Antibody variants against a CYTH domain-containing protein

The target is a CYTH domain-containing protein from Bacteria candidate phyla: MKFEISLKKENLLNIMRRTGYAPEPPAPSGEEVYYRSLGGRYPRFHIYARMLPEEKMAIANLHLDQKQPSYQGMASHGGEYDGQAVELEAARVKSMTG

The starting antibody Fv, numbered sequentially along each chain, is: VH: QVQLVQSGAEVKKPGASVKVSCKAFGYTFTNYFIHWVRQAPGQGLEWVGWIFPETGFTNYAQKFQGRVTMTRDTSISTAYMELSRLRSDDTAVYYCARLDAQGHDEYYMDYWGQGTMVTVSS VL: DIQMTQSPSSVSASVGDRVTIACRASQSISNYLNWYQQRPGKAPQLLIYAASKLASGVPSRFSGSGSGTDFTLTINSLQPEDFATYYCQQSDSAPLTFGGGTKLEIK

All structures and effects on binding described here are computed predictions, not laboratory measurements.

The first mutant, heavy Tyr107→Asp + light Leu96→Arg, is predicted to bind worse than the start. In CDR-H3, heavy Tyr107 hydrogen-bonds to target Ser37 and Arg44 and lies against Ser37, Gly40 and Arg41. Light Leu96, in CDR-L3, only grazes target Gly39 and Gly40. The mutant cannot be placed reliably on the target. Losing the ring is a plausible cause, but neither mutation is isolated.

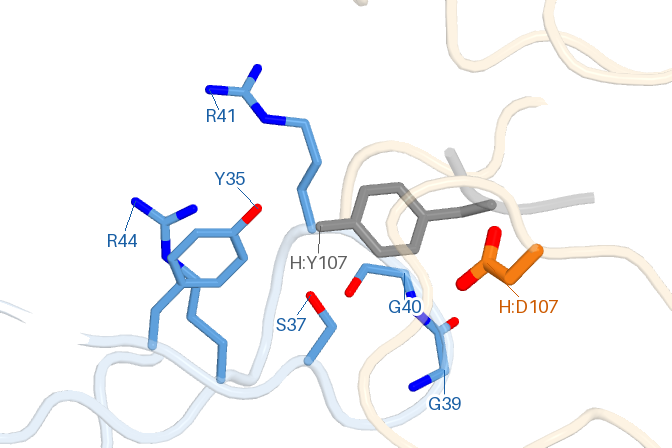
Heavy Tyr107→Asp near target Ser37, Gly40, Arg41 and Arg44, with the old side chain gray, the new one orange and target residues blue. Only one of the repeated predictions is pictured each time, with dashes for its possible hydrogen bonds; a bond that most other predictions lack is treated as absent in the text.

Heavy Phe57→Tyr + light Ser30→Glu ranks higher than the start and becomes the running best. In CDR-H2, heavy Phe57 rests against target Phe45, Ala85 and Leu88; the tyrosine trades Phe45 for Tyr81 and hydrogen-bonds to the Ala85 backbone. In CDR-L1, light Ser30 hardly reaches target Arg41, whereas glutamate forms a salt bridge with it. Either new polar interaction could account for the gain.

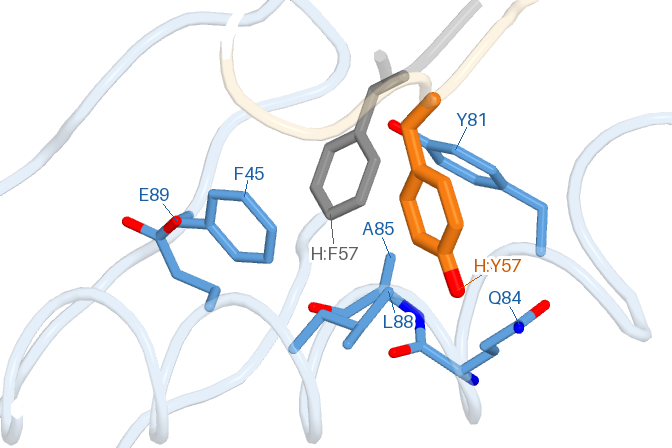
Heavy Phe57→Tyr with target Phe45, Tyr81, Ala85 and Leu88.

Heavy Tyr107→Asn is disfavored by the calculation relative to the running best, and no dependable complex emerges. Asparagine can form hydrogen bonds, but probably lacks the reach and broad face with which tyrosine spans target Ser37, Gly40, Arg41 and Arg44.

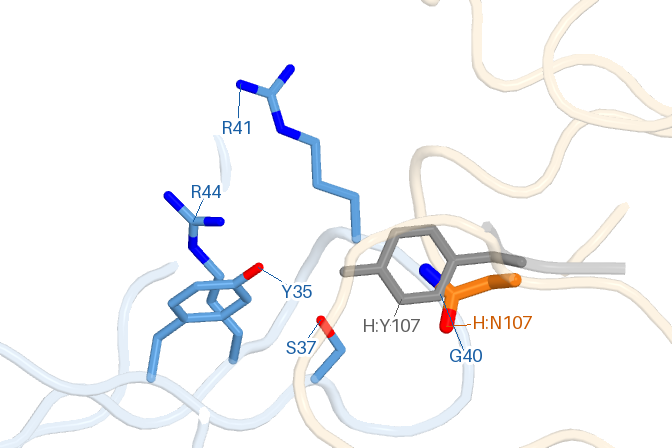
Heavy Tyr107→Asn with target Ser37, Gly40, Arg41 and Arg44.

Heavy Leu99→Asp + heavy Tyr107→Arg is predicted to impair binding greatly. These CDR-H3 mutations replace the leucine touching target Gly39 with an acid and the tyrosine beside target Arg41 and Arg44 with a base. Charge burial and repulsion are both possible, although the mutant's position is too uncertain to show either.

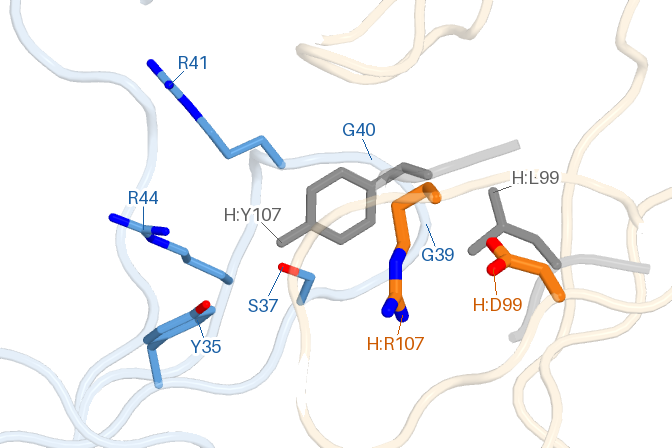
Heavy Leu99→Asp + heavy Tyr107→Arg with target Gly39, Arg41 and Arg44.

With heavy Phe52→Leu, the design ranks far higher, and the mutation is carried forward. The CDR-H2 phenylalanine leans on target Arg36, which leucine scarcely touches. Nearby, heavy Glu54 gains a salt bridge to target Arg36 and heavy Tyr57 a hydrogen bond to target Glu89, while their respective packing against target Arg92 and Ala85 is lost. The smaller side chain may leave Arg36 room to meet a charged partner.

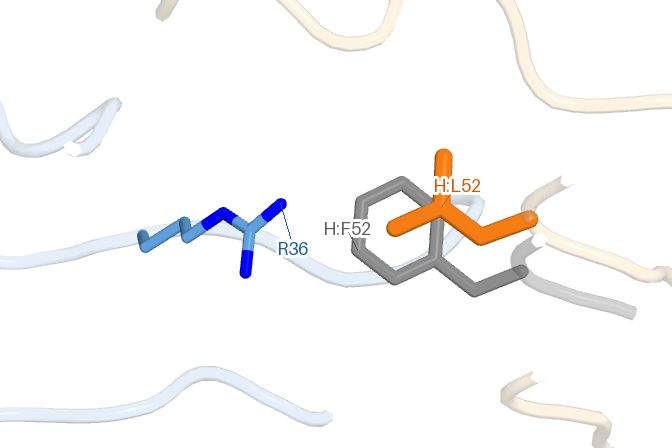
Heavy Phe52→Leu with target Arg36.

Heavy Thr58→Asn + heavy Asn59→Pro is much less likely to bind, by the model, than the new running best. Heavy residue 58 keeps its backbone hydrogen bond to target Tyr81, and residue 59 goes from brushing target Pro43 to brushing Tyr81. The antibody shifts, however, losing the heavy Glu54 salt bridge to target Arg36 and the hydrogen bonds from heavy His35 and Tyr57 to the target backbone at Gly39 and Glu89. Proline's constrained backbone may distort CDR-H2, though it is not tested alone.

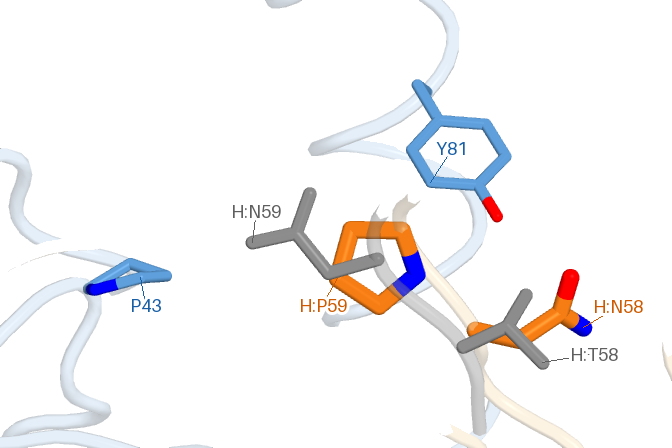
Heavy Thr58→Asn + heavy Asn59→Pro with target Pro43 and Tyr81.

The calculation strongly disfavors heavy Glu54→Arg. The glutamate forms salt bridges with target Arg36 and Arg92, and with arginine in its place the model finds no convincing complex. Reversing the charge probably turns attraction into repulsion.

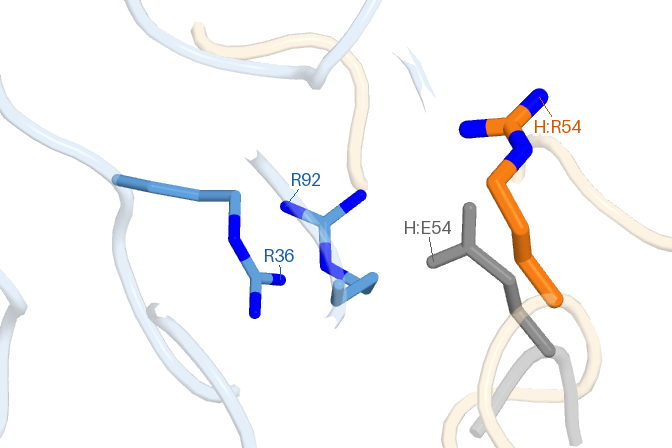
Heavy Glu54→Arg with target Arg36 and Arg92.

Heavy Phe33→Leu ranks far lower than the running best. This CDR-H1 ring covers target loop residues Leu38 and Gly39, and the mutant's placement is uncertain. Since leucine is also hydrophobic, shape seems to matter: a flat ring can lie closely over the exposed backbone of a glycine.

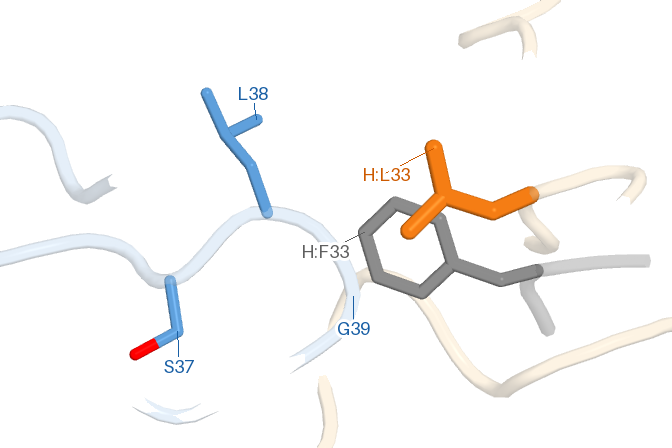
Heavy Phe33→Leu with target Ser37, Leu38 and Gly39.

Light Leu96→His leaves predicted binding about the same and is not kept. Leucine skims target Gly39 and Gly40, while histidine settles against Gly40. Elsewhere, heavy His104 loses contact with target Ala22, so the changes may offset each other.

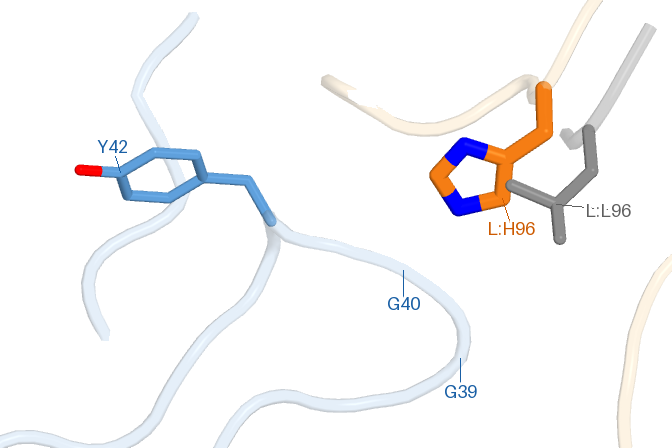
Light Leu96→His with target Gly39, Gly40 and Tyr42.

The light Tyr32→Glu mutant is predicted to bind much worse. In CDR-L1, the tyrosine lies against target Arg41. Glutamate might be expected to pair with that arginine, yet no reliable arrangement results. An aromatic surface apparently serves this position better than an opposite charge, perhaps because light Glu30 and Asp92 already supply that charge.

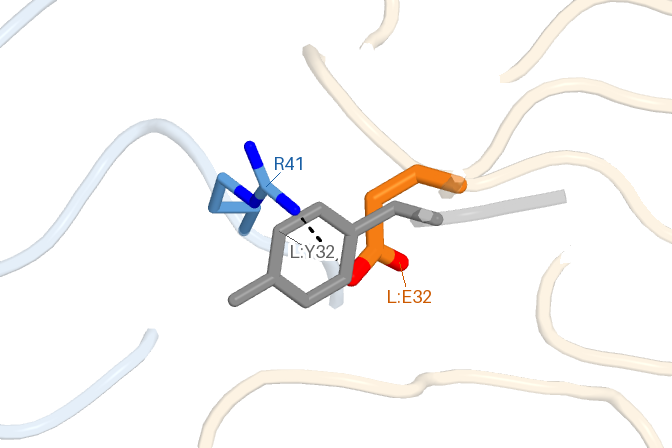
Light Tyr32→Glu with target Arg41.

Heavy Phe33→Tyr + light Ser91→Asn is strongly disfavored by the calculation. The new tyrosine still covers target Leu38 and Gly39 and adds a hydrogen bond to the Ser37 backbone. Light residue 91, in CDR-L3, keeps its backbone bond to target Arg41. These local contacts do not explain the drop. Farther away, heavy Tyr57 loses its hydrogen bonding to target Glu89, which may contribute, but neither mutation can be singled out.

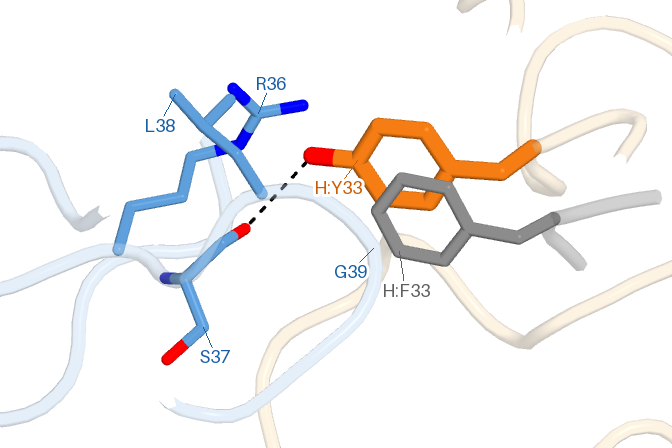
Heavy Phe33→Tyr with target Ser37, Leu38 and Gly39.

Light Ser28→Asn + light Ser91→Ile ranks lower. In CDR-L1, light residue 28 gives up its backbone hydrogen bond to target Lys67, while neighboring light Gln27 gains a hydrogen bond to target Gln68. Light Ile91 retains the backbone bond to target Arg41. The cost could come from the lost bond or from isoleucine's bulk.

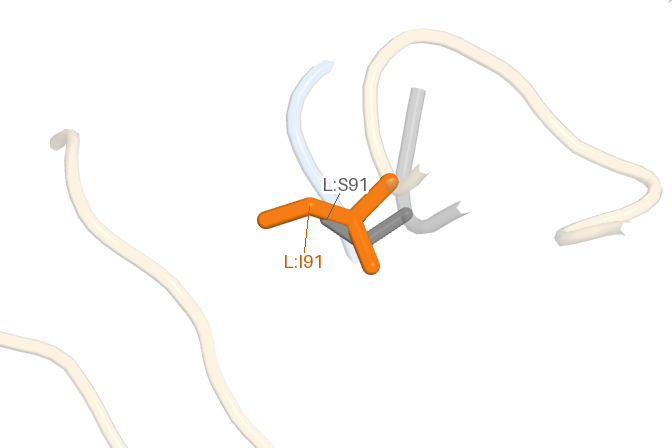
Light Ser91→Ile, with no target residue near enough to be drawn.

Light Ala94→Val is predicted to improve binding and joins the running best. This CDR-L3 residue keeps its backbone hydrogen bond to target Tyr42 and now also nestles against Gly39 and Pro43, suggesting that the added methyl groups fill spare room. The heavy chain adjusts too: Thr55, Gly103 and Asp105 gain interactions with target Arg92, Tyr35 and Arg44, respectively. Heavy Leu99 and His104 lose packing, and heavy Tyr107 loses its hydrogen bond to target Ser37.

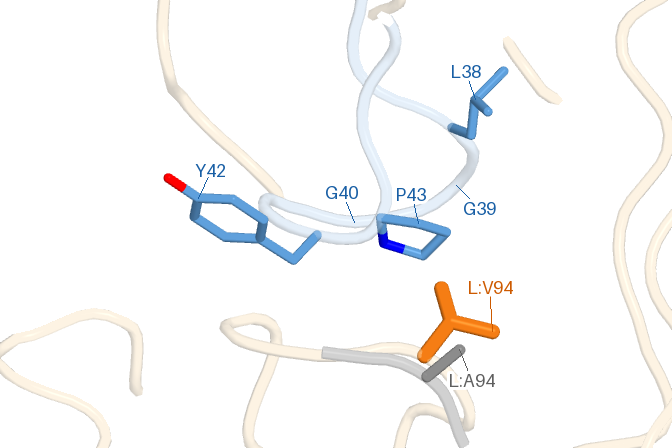
Light Ala94→Val with target Gly39, Tyr42 and Pro43.

Against this running best, light Tyr32→Gln + light Leu96→Asn ranks far lower. Light Gln32 still touches target Arg41, and light Asn96 replaces a glancing contact with a hydrogen bond to the target Gly39 backbone. However, light Val94 loses its contact with target Gly39, as do heavy Thr55 with target Arg92 and heavy Gly103 with target Tyr35. A need for the ring at light 32 would fit the earlier glutamate result, though light Asn96 may share the blame.

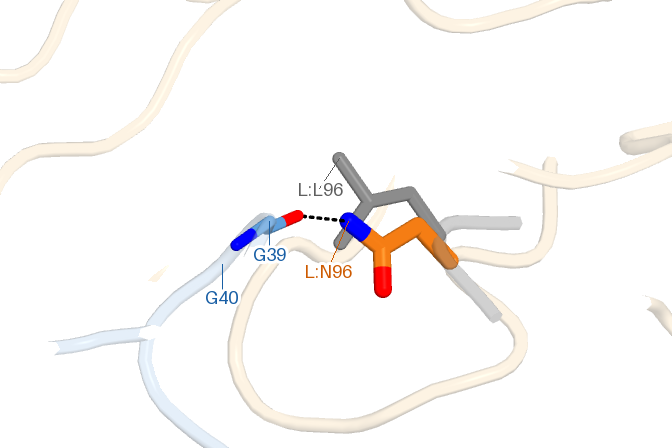
Light Leu96→Asn with target Gly39 and Gly40.

Predicted binding is essentially unchanged by heavy Glu54→Asp, so glutamate stays. The shorter acid keeps the salt bridge to target Arg36 but not the one to Arg92, which suggests that Arg36 is the more important partner.

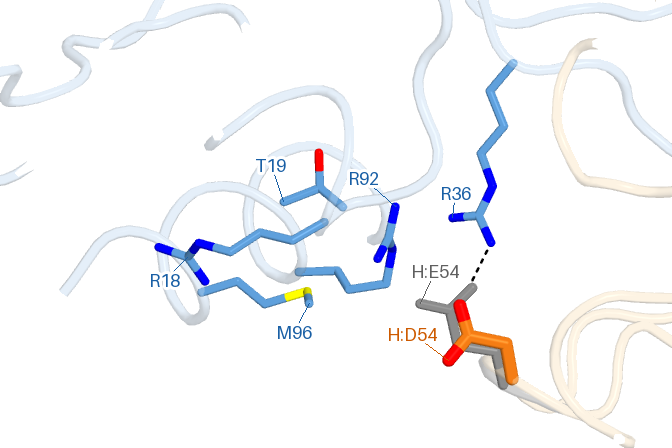
Heavy Glu54→Asp with target Arg36, Arg92 and nearby residues.

Heavy Glu54→Trp makes the antibody less likely to bind, by the model. Tryptophan reaches target Met96 but forfeits the salt bridges to Arg36 and Arg92. The hydrophobic contact apparently cannot replace charge pairing, consistent with the aspartate and arginine results.

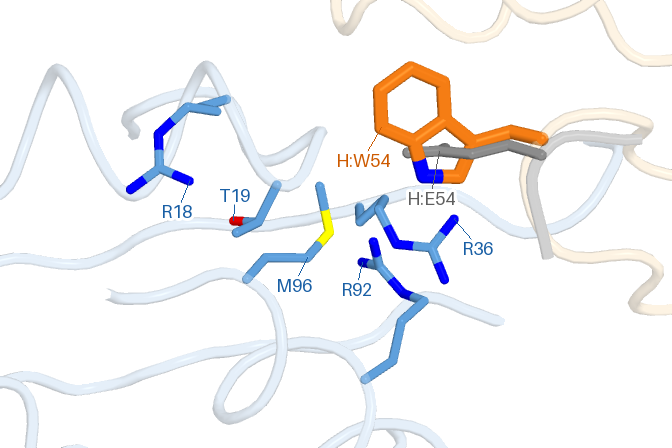
Heavy Glu54→Trp with target Arg36, Arg92 and Met96.

Heavy Tyr57→Leu is predicted to impair binding. Leucine fits against target Leu38, Phe45, Tyr81 and Ala85 but cannot make tyrosine's hydrogen bond to Glu89, and heavy Gly103 loses its backbone bond to target Tyr35. These losses seem to outweigh the wider packing and a regained bond between heavy Thr58 and target Tyr81.

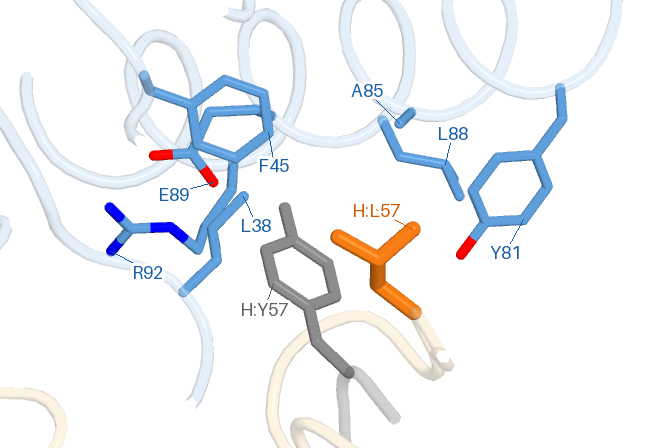
Heavy Tyr57→Leu with target Leu38, Phe45, Tyr81, Ala85 and Glu89.

The best design overall carries heavy Phe52→Leu + heavy Phe57→Tyr + light Ser30→Glu + light Ala94→Val. It ranks far higher than the start, and its interface is predicted with confidence. Its sequence is: VH: QVQLVQSGAEVKKPGASVKVSCKAFGYTFTNYFIHWVRQAPGQGLEWVGWILPETGYTNYAQKFQGRVTMTRDTSISTAYMELSRLRSDDTAVYYCARLDAQGHDEYYMDYWGQGTMVTVSS VL: DIQMTQSPSSVSASVGDRVTIACRASQSIENYLNWYQQRPGKAPQLLIYAASKLASGVPSRFSGSGSGTDFTLTINSLQPEDFATYYCQQSDSVPLTFGGGTKLEIK

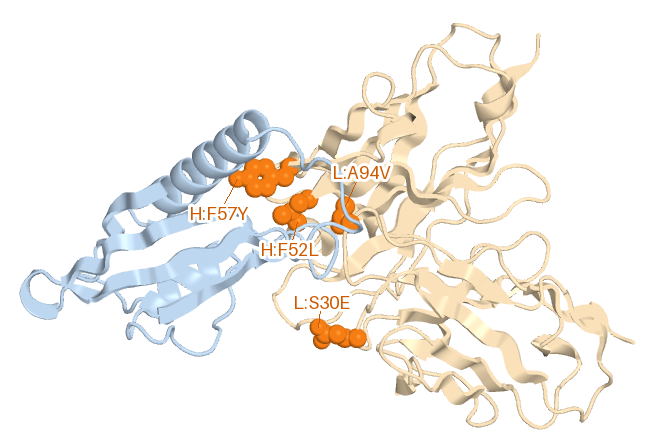
The final complex, with the target pale blue, the antibody pale orange and side chains that differ from the start as orange spheres.

The predictions favor a binder that grips the target from Ser37 to Arg44 with aromatic rings and backbone hydrogen bonds. Heavy Phe33, His35 and Trp50 hold target Leu38 and Gly39, while heavy Tyr107 and light Tyr32 lie against target Arg41. The backbones of light residues 91, 92 and 94 pair with the target loop, and valine is preferred to alanine at light 94.

Around this core, the favored design meets the target's basic residues with acids: heavy Glu54 or Asp54 for Arg36, heavy Asp105 for Arg44, light Glu30 for Arg41, and light Asp92 for Arg41 and Lys67. Leucine is preferred to phenylalanine at heavy 52, and tyrosine at heavy 57 provides a hydrogen bond to target Glu89.

The calculations argue against removing the rings at heavy 33, heavy 107 or light 32, and against a basic or bulky neutral residue at heavy 54. Proline at heavy 59, aspartate at heavy 99 and larger side chains at light 91 also warrant caution, though they appear only in paired mutations. An added contact is no guarantee of better predicted binding, especially when it costs an existing salt bridge or hydrogen bond.